Nanobody variants against an archaeal DsrH-like protein

Target, a DsrH-like protein from Archaea: MNGGELLDDSENTTRDVFLLTKPPKSDRAKICLRLAALSKNAILYLAGDGVYNLLGDAIEALPSARIFACKEDLEARGVQPGRIAETHCDFYDILVEEMMLDGNRIYTF

Starting nanobody, numbered sequentially along the chain: QVQLAESGGGLVQPGGSLRLSCSASGGNFDIFIAGWYRQAPGKQRELVASILTVVRIYTNYADSVKGRFTISRDNVEKRVYLEMNNLKPEDTAVYYCNAHTNDGNYWGQGTQVTVSS

Co-folded model of the target and the binder:
């Protein structure tokens, strides 16, 4: 999936938007990452304590999902995004736009 | 099942003000993000204002309403408001409340706002 920068095609036009706010040992985070792994068109947004999931191996096993992390929340917690997460100072603007698009499915953890 | 009901629409002269209210009911639920959309005749529905209520309170506005409209939420009453000031004829539209909850994505029926001299 992310080997290219473009989504292809009709089977996976619906985007699954996952907002993860819980740390890696929580049941919510485990369920979120499991569901994201099953989705063919997933975007994962990490905010609050959710940014701590970048420290675990489970999130690195999701190479098909685009991962966004809130820069402010990363800095507040001393977490580095590494190469797997995009960081943006306008994270909440991007998140809100994505969540409010018609046709997207929203999962909050 | 969550139900959304809008109120506060009506006819107002240019420069006037209205306050829209959206009441959410229907059991135990959390609202993650809510917003106001509007649709004028012959136009696509557009997002006017949104309020994110998880992690932190974050508000966002369409450029055309920035500085004139204010979105807010009452967590206790499960209400979302849109305070509209300095109304212009181009604000004329049906305004819809939208809320994403842990139980689903919901829309109200809409309330008409008409700005005319």
């Amino acid at each position: 999936m992310n080997g290219g920068e473009l989504l292809d095609d009709s089977e996976n036009t619906t985007r699954d938007v996952f907002l993860l706010t819980k740390p890696p040992k929580s049941d919510r985070a485990k369920i979120c990452l499991r569901l994201a792994a099953l989705s063919k068109n997933a975007i994962l947004y990490l905010a609050g304590d959710g940014v701590y999931n970048l420290l675990g191996d489970a999130i690195e096993a999701l190479p098909s999902a685009r991962i966004f992390a809130c820069k402010e929340d990363l800095e507040a917690r001393g977490v580095q995004p590494g190469r797997i997460a995009e960081t943006h100072c306008d994270f909440y603007d991007i998140l809100v736009e994505e969540m409010m698009l018609d046709g997207n499915r929203i999962y909050t953890f | 099942q969550v139900q959304l009901a809008e109120s506060g629409g009506g006819l107002v002269q240019p420069g006037g003000s209205l306050r829209l209210s959206c009441s959410a009911s229907g059991g135990n639920f959390d609202i993650f993000i809510a917003g106001w959309y509007r649709q004028a005749p012959g136009k696509q529905r557009e997002l006017v204002a949104s309020i994110l209520t998880v992690v932190r309170i974050y508000t966002n506005y369409a450029d055309s309403v920035k500085g004139r409209f204010t979105i807010s939420r009452d967590n206790v009453e499960k209400r979302v408001y849109l305070e509209m000031n300095n109304l212009k004829p181009e604000d004329t539209a049906v305004y819809y409340c939208n809320a994403h909850t842990n139980d689903g994505n919901y829309w109200g029926q809409g309330t008409q706002v008409t700005v005319s001299s």

All structures and binding changes described here are computational predictions, not laboratory measurements.

(1) Consider R56→N in the binder's CDR2. Relative to the incumbent (the best design so far, here the starting one), predicted affinity is sharply lowered. R56 forms salt bridges with target E72 and D73, and both hydrogen-bonds to and rests against target Y92. Asparagine is shorter and uncharged, so it probably cannot reach or complement the acidic pair. The variant has no reliable binding pose.

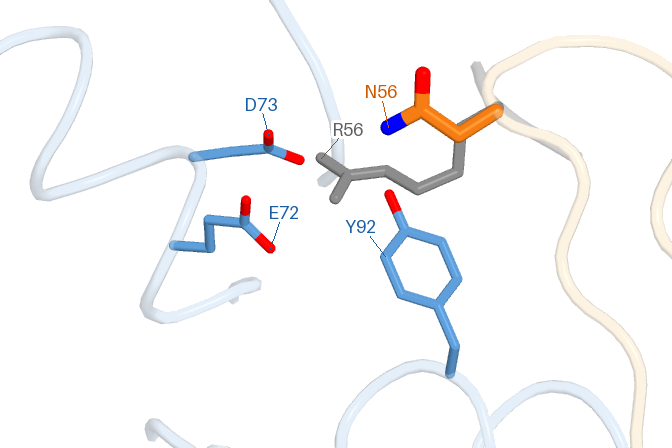
R56→N superposed on the incumbent's pose near target E72, D73 and Y92, with the old side chain in gray, the new one in orange and target residues in blue. Each close-up shows one of several predicted models, with close polar atoms joined by dashes; only those that persist from model to model count as bonds in the text.

(2) Relative to the incumbent, S50→K in CDR2 is predicted to favor complex formation. Serine only grazes target V96, whereas lysine lies against V96 and M100 and forms a salt bridge with target E97. A long hydrocarbon stem with a charged tip plausibly suits this nonpolar patch with an acidic edge. Elsewhere, binder H100 gains contact with target M100, while binder F32 loses target T108 and binder Y37 loses M100. K50 is carried forward.

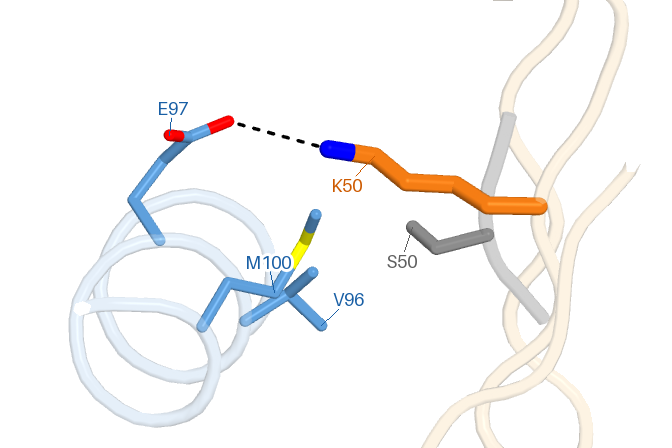
S50→K beside target V96, E97 and M100.

(3) The predicted affinity conferred by Y58→R in CDR2 trails far behind that of the incumbent. Y58 lies across target Y92, D93 and V96 and hydrogen-bonds to D93. Arginine might seem a natural partner for that aspartate, but no dependable complex emerges. A flexible, charged chain apparently cannot replace the flat ring and its hydroxyl.

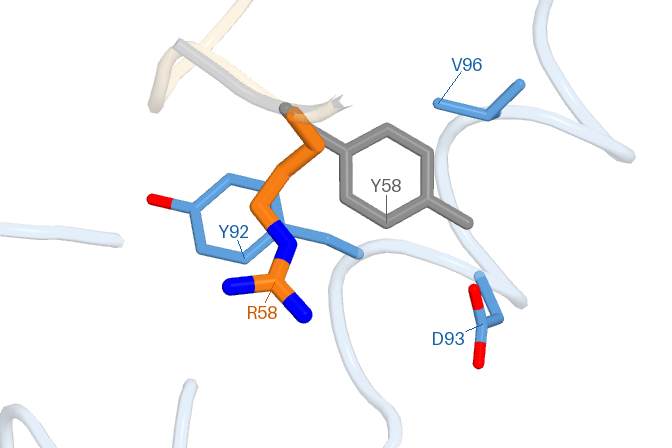
Y58→R superposed on the incumbent's pose, with target Y92, D93 and V96.

(4) The bottom line on I33→V in CDR1 is improved predicted binding. Valine touches the same helical target residues as isoleucine, V96, M99 and M100, while binder F32 shifts from target M99 to T108. Removing one carbon may let the loop settle more comfortably, although the contacts alone do not establish why. V33 joins K50 in the incumbent.

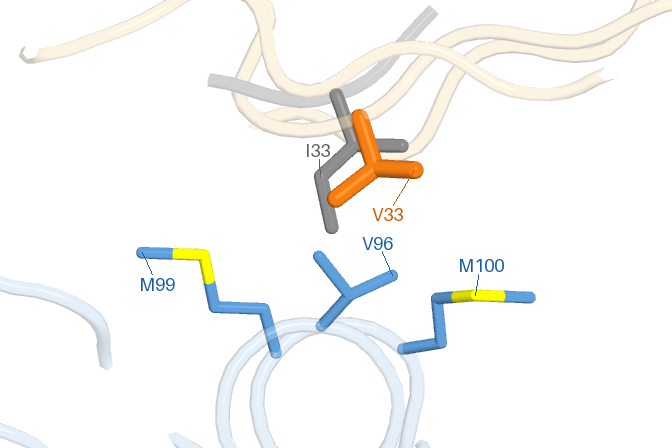
I33→V beside target V96, M99 and M100.

(5) For the H100→L variant in CDR3, predicted affinity falls relative to the incumbent. Histidine contacts target M100, and leucine extends this to M99 and I106. Binder V54 also gains target L19 and Y92, and binder V55 gains G48. However, binder V33 loses both methionines, and the bridge from binder K50 to target E97 breaks. The new contacts may come at the cost of disturbing more useful ones.

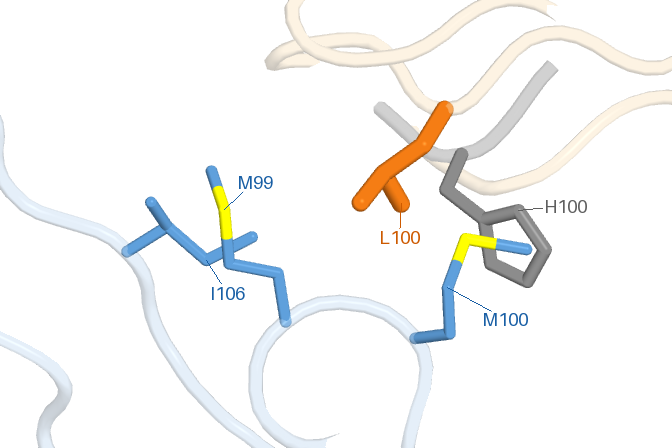
H100→L beside target M99, M100 and I106.

(6) Predicted binding strength for the V33→S variant is far lower than for the incumbent. Valine sits against the nonpolar side chains of target V96, M99 and M100, whereas with serine the binder cannot be placed with confidence. A small hydroxyl-bearing residue probably leaves this patch underfilled and is costly to strip of water.

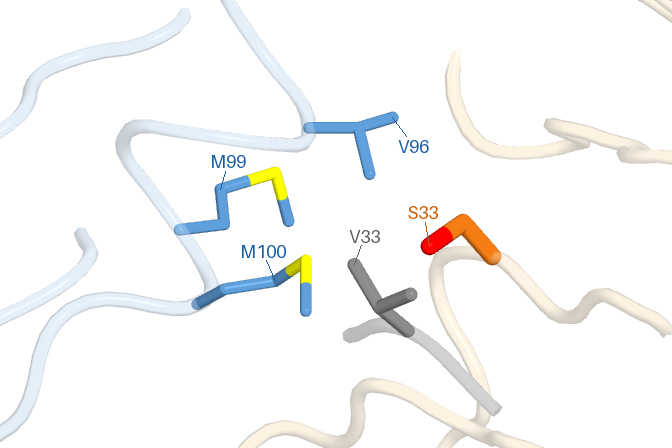
V33→S beside target V96, M99 and M100.

(7) Consider H100→F. Relative to the incumbent, the binder's predicted affinity is lowered. Phenylalanine keeps histidine's contact with target M100, and contact with target M99 passes from binder L52 to binder F32. These small changes do not explain the decline. Since leucine also falls short, histidine's compact, polar ring may suit the site better than a purely hydrophobic group.

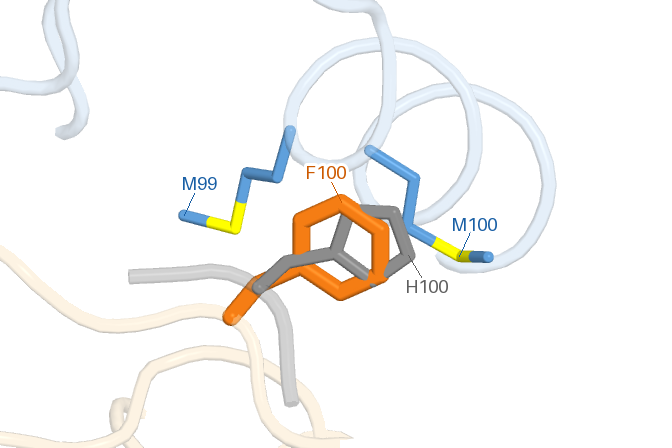
H100→F beside target M99 and M100.

(8) Relative to the incumbent, L52→I in CDR2 is predicted to strongly disfavor complex formation. Leucine nestles against target Y92, V96 and M99, and its isomer yields no trustworthy pose. The two are alike in size and hydrophobicity, so shape is the likely cause: isoleucine branches next to the backbone, while leucine branches one carbon farther out.

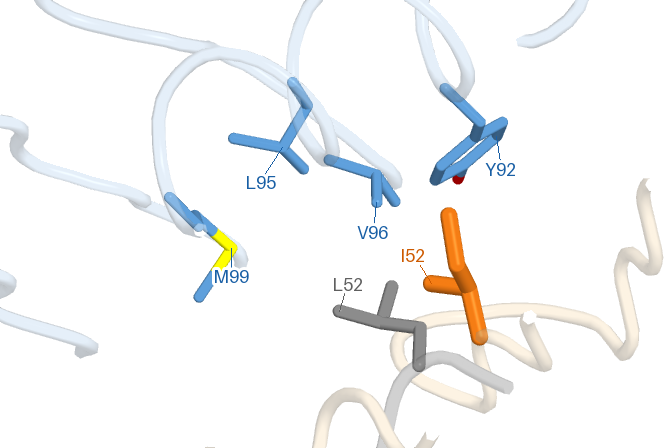
L52→I beside target Y92, L95, V96 and M99.

(9) The affinity expected from Y58→M is far below that of the incumbent. Methionine could in principle supply nonpolar contact with target Y92 and V96, but it has neither tyrosine's ring nor a hydroxyl to donate a hydrogen bond to target D93. No convincing binding mode is found, suggesting that hydrophobic bulk alone is insufficient.

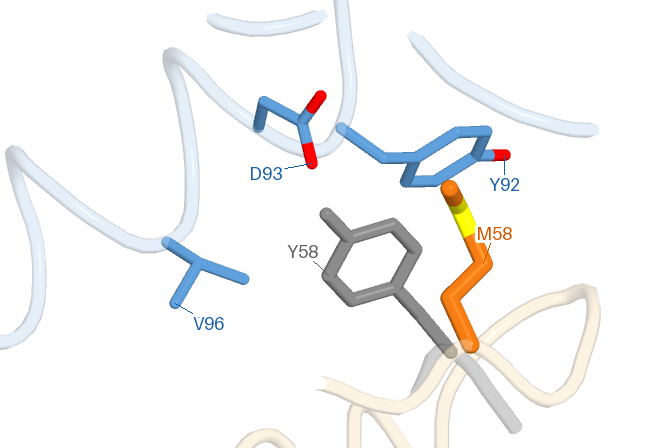
Y58→M beside target Y92, D93 and V96.

(10) The bottom line on V54→T in CDR2 is much poorer predicted binding. Valine makes only glancing contact with target L19, M99 and T108, yet replacing one methyl with a hydroxyl leaves the pose uncertain. Such light contacts do not account for so large an effect. The hydroxyl may be poorly accommodated in these mostly nonpolar surroundings, or it may alter the loop's conformation.

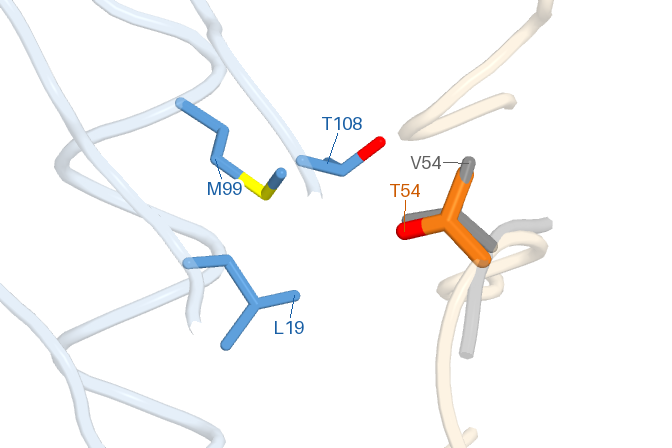
V54→T beside target L19, M99 and T108.

(11) For the V33→F variant, computed affinity falls steeply relative to the incumbent. Valine fits against target V96, M99 and M100, but phenylalanine gives no well-defined complex despite being hydrophobic too. Its ring is probably too large. Together with the isoleucine and serine results, this points to a tight space best filled by a small aliphatic side chain.

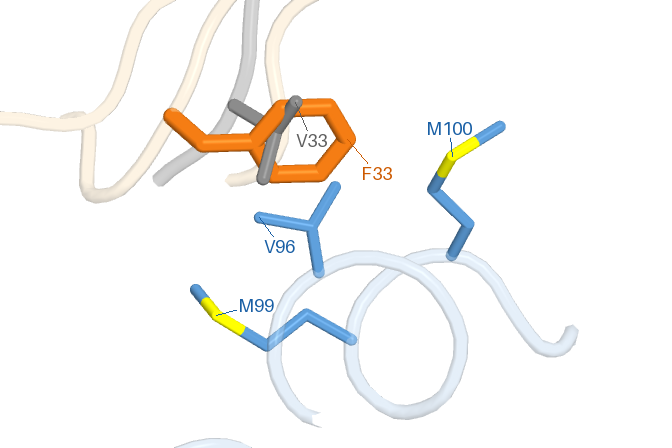
V33→F beside target V96, M99 and M100.

(12) Predicted binding strength for Y58→R, now made in the design carrying both K50 and V33, is far lower than for the incumbent. The swap again removes the tyrosine that covers target Y92, D93 and V96 and hydrogen-bonds to D93, and again no reliable pose results. The change at binder position 33 does not make arginine tolerable here.

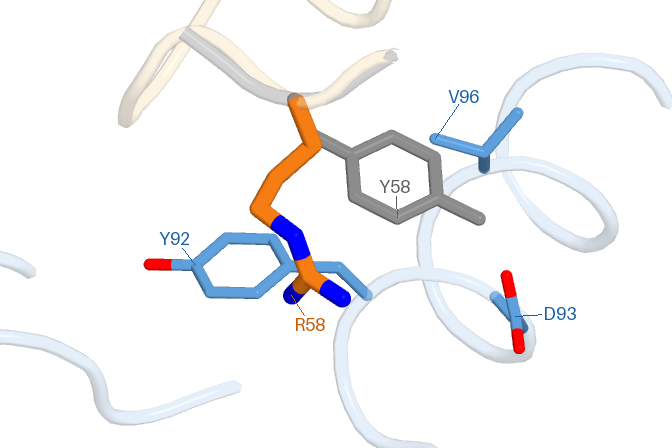
Y58→R superposed on the incumbent's pose, with target Y92, D93 and V96.

(13) Consider F32→R in CDR1. Relative to the incumbent, predicted affinity is greatly lowered. Phenylalanine rests on I106 and T108, in a strand of the target, whereas the arginine variant has no credible docked arrangement. Neither target residue offers a countercharge, so placing a guanidinium group against them is probably unfavorable.

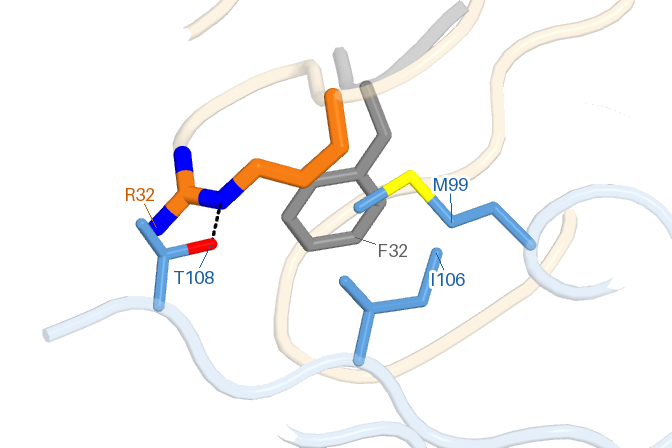
F32→R beside target M99, I106 and T108.

(14) Relative to the incumbent, L52→V is predicted to disfavor complex formation by a wide margin. Leucine reaches target Y92, V96 and M99, while with valine the binder's placement becomes unreliable. Valine is shorter and shares isoleucine's branching next to the backbone, which supports the idea that this site depends on leucine's shape.

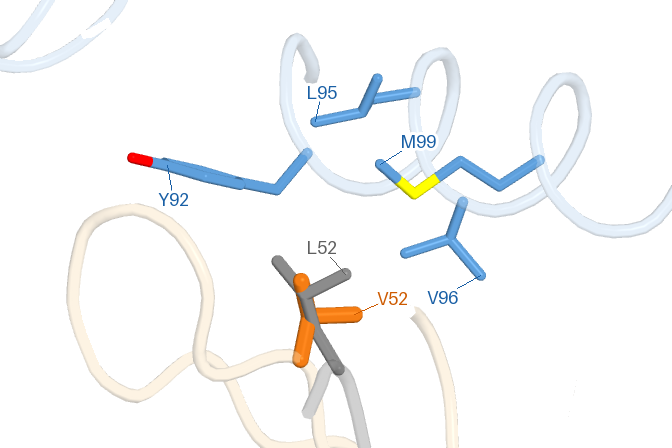
L52→V beside target Y92, L95, V96 and M99.

(15) The predicted affinity conferred by F32→H trails that of the incumbent. Histidine retains phenylalanine's contact with target I106 but loses the one with T108. The smaller, more polar ring seems to cover this surface less well, although it is less disruptive than arginine.

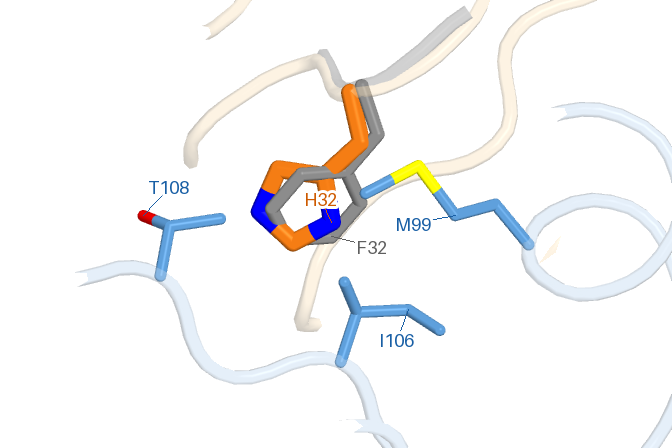
F32→H beside target M99, I106 and T108.

(16) The bottom line on L52→Y is far poorer predicted binding. Tyrosine replaces the leucine lodged against target Y92, V96 and M99, and no complex is modelled with confidence. Its long, rigid ring probably crowds the target helix. Smaller, equal-sized and larger replacements have thus all fared badly at this position.

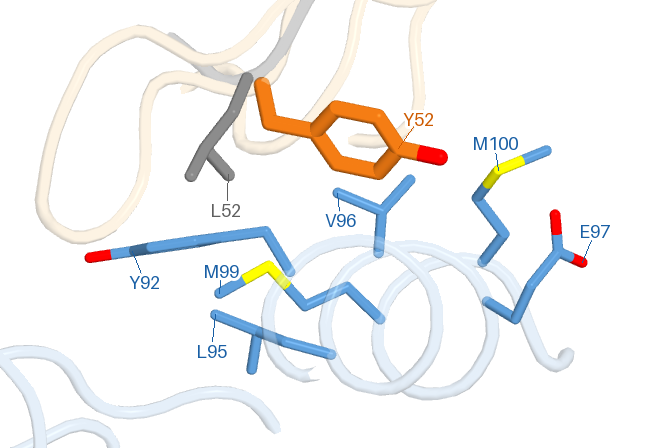
L52→Y superposed on the incumbent's pose, with target Y92, L95, V96, E97, M99 and M100.

(17) For the Y58→L variant, predicted affinity drops far below that of the incumbent. Leucine cannot hydrogen-bond to target D93 or present a flat face to Y92 and V96, and the pose is left unresolved. As with arginine and methionine, the ring and hydroxyl are lost together, so their separate contributions remain unknown.

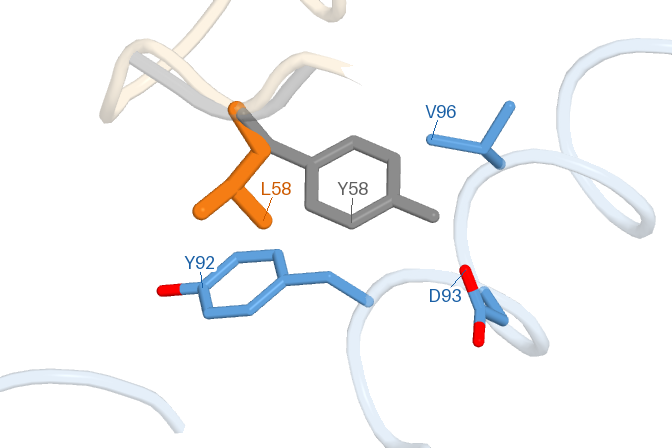
Y58→L beside target Y92, D93 and V96.

(18) Predicted binding strength for the F32→I variant is higher than for the incumbent. Isoleucine keeps phenylalanine's contacts with target I106 and T108 and adds M99. Binder H100 gains a hydrogen bond to the backbone of M99 and binder K50 gains contact with target M100, while binder L52 loses M99. A branched aliphatic group appears to fit between helix and strand better than a ring. I32 is carried forward.

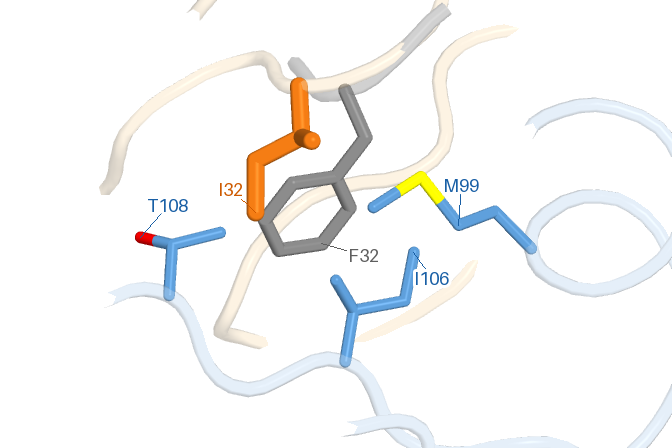
F32→I beside target M99, I106 and T108.

The best design overall combines S50→K, I33→V and F32→I. It is predicted to bind far better than the starting nanobody, with moderate confidence in the modelled interface.

Final sequence: QVQLAESGGGLVQPGGSLRLSCSASGGNFDIIVAGWYRQAPGKQRELVAKILTVVRIYTNYADSVKGRFTISRDNVEKRVYLEMNNLKPEDTAVYYCNAHTNDGNYWGQGTQVTVSS

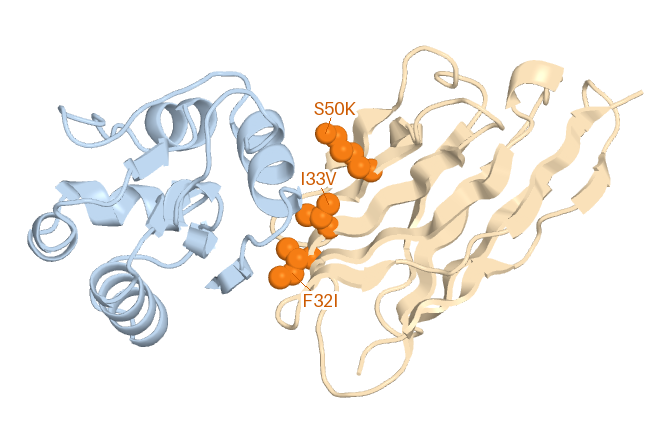
The whole final complex, with the target in pale blue, the binder in pale orange and the side chains that differ from the start as orange spheres.

The predictions favor a binder that fits closely over the target's helical Y92, V96, M99 and M100 and extends to I106 and T108 on the neighboring strand. In CDR1, this means compact aliphatic side chains: isoleucine at position 32 for M99, I106 and T108, and valine at 33 for the two methionines. In CDR2, it means leucine at 52 against Y92 and V96, with valine preferred to threonine at 54. Binder Y37 and V55 add contact with target M100 and with L19 and Y92, respectively, but were not varied.

The favored polar residues also contribute packing. Binder R56 pairs with target E72 while lying against Y92, and binder Y58 hydrogen-bonds to target D93 while covering Y92 and V96. Binder H100 touches target M100 and hydrogen-bonds to the M99 backbone. Lysine is preferred to serine at binder position 50, where it lies along target V96 and M100; its salt bridge with E97 is absent from the final model and may not be essential.

The predictions argue against polar or charged replacements at binder positions 32, 33 and 54, bulky rings at 33 and 52, and leucine or phenylalanine at 100. They also argue against trading away R56, Y58 or L52, the last of which does not tolerate even its own isomer.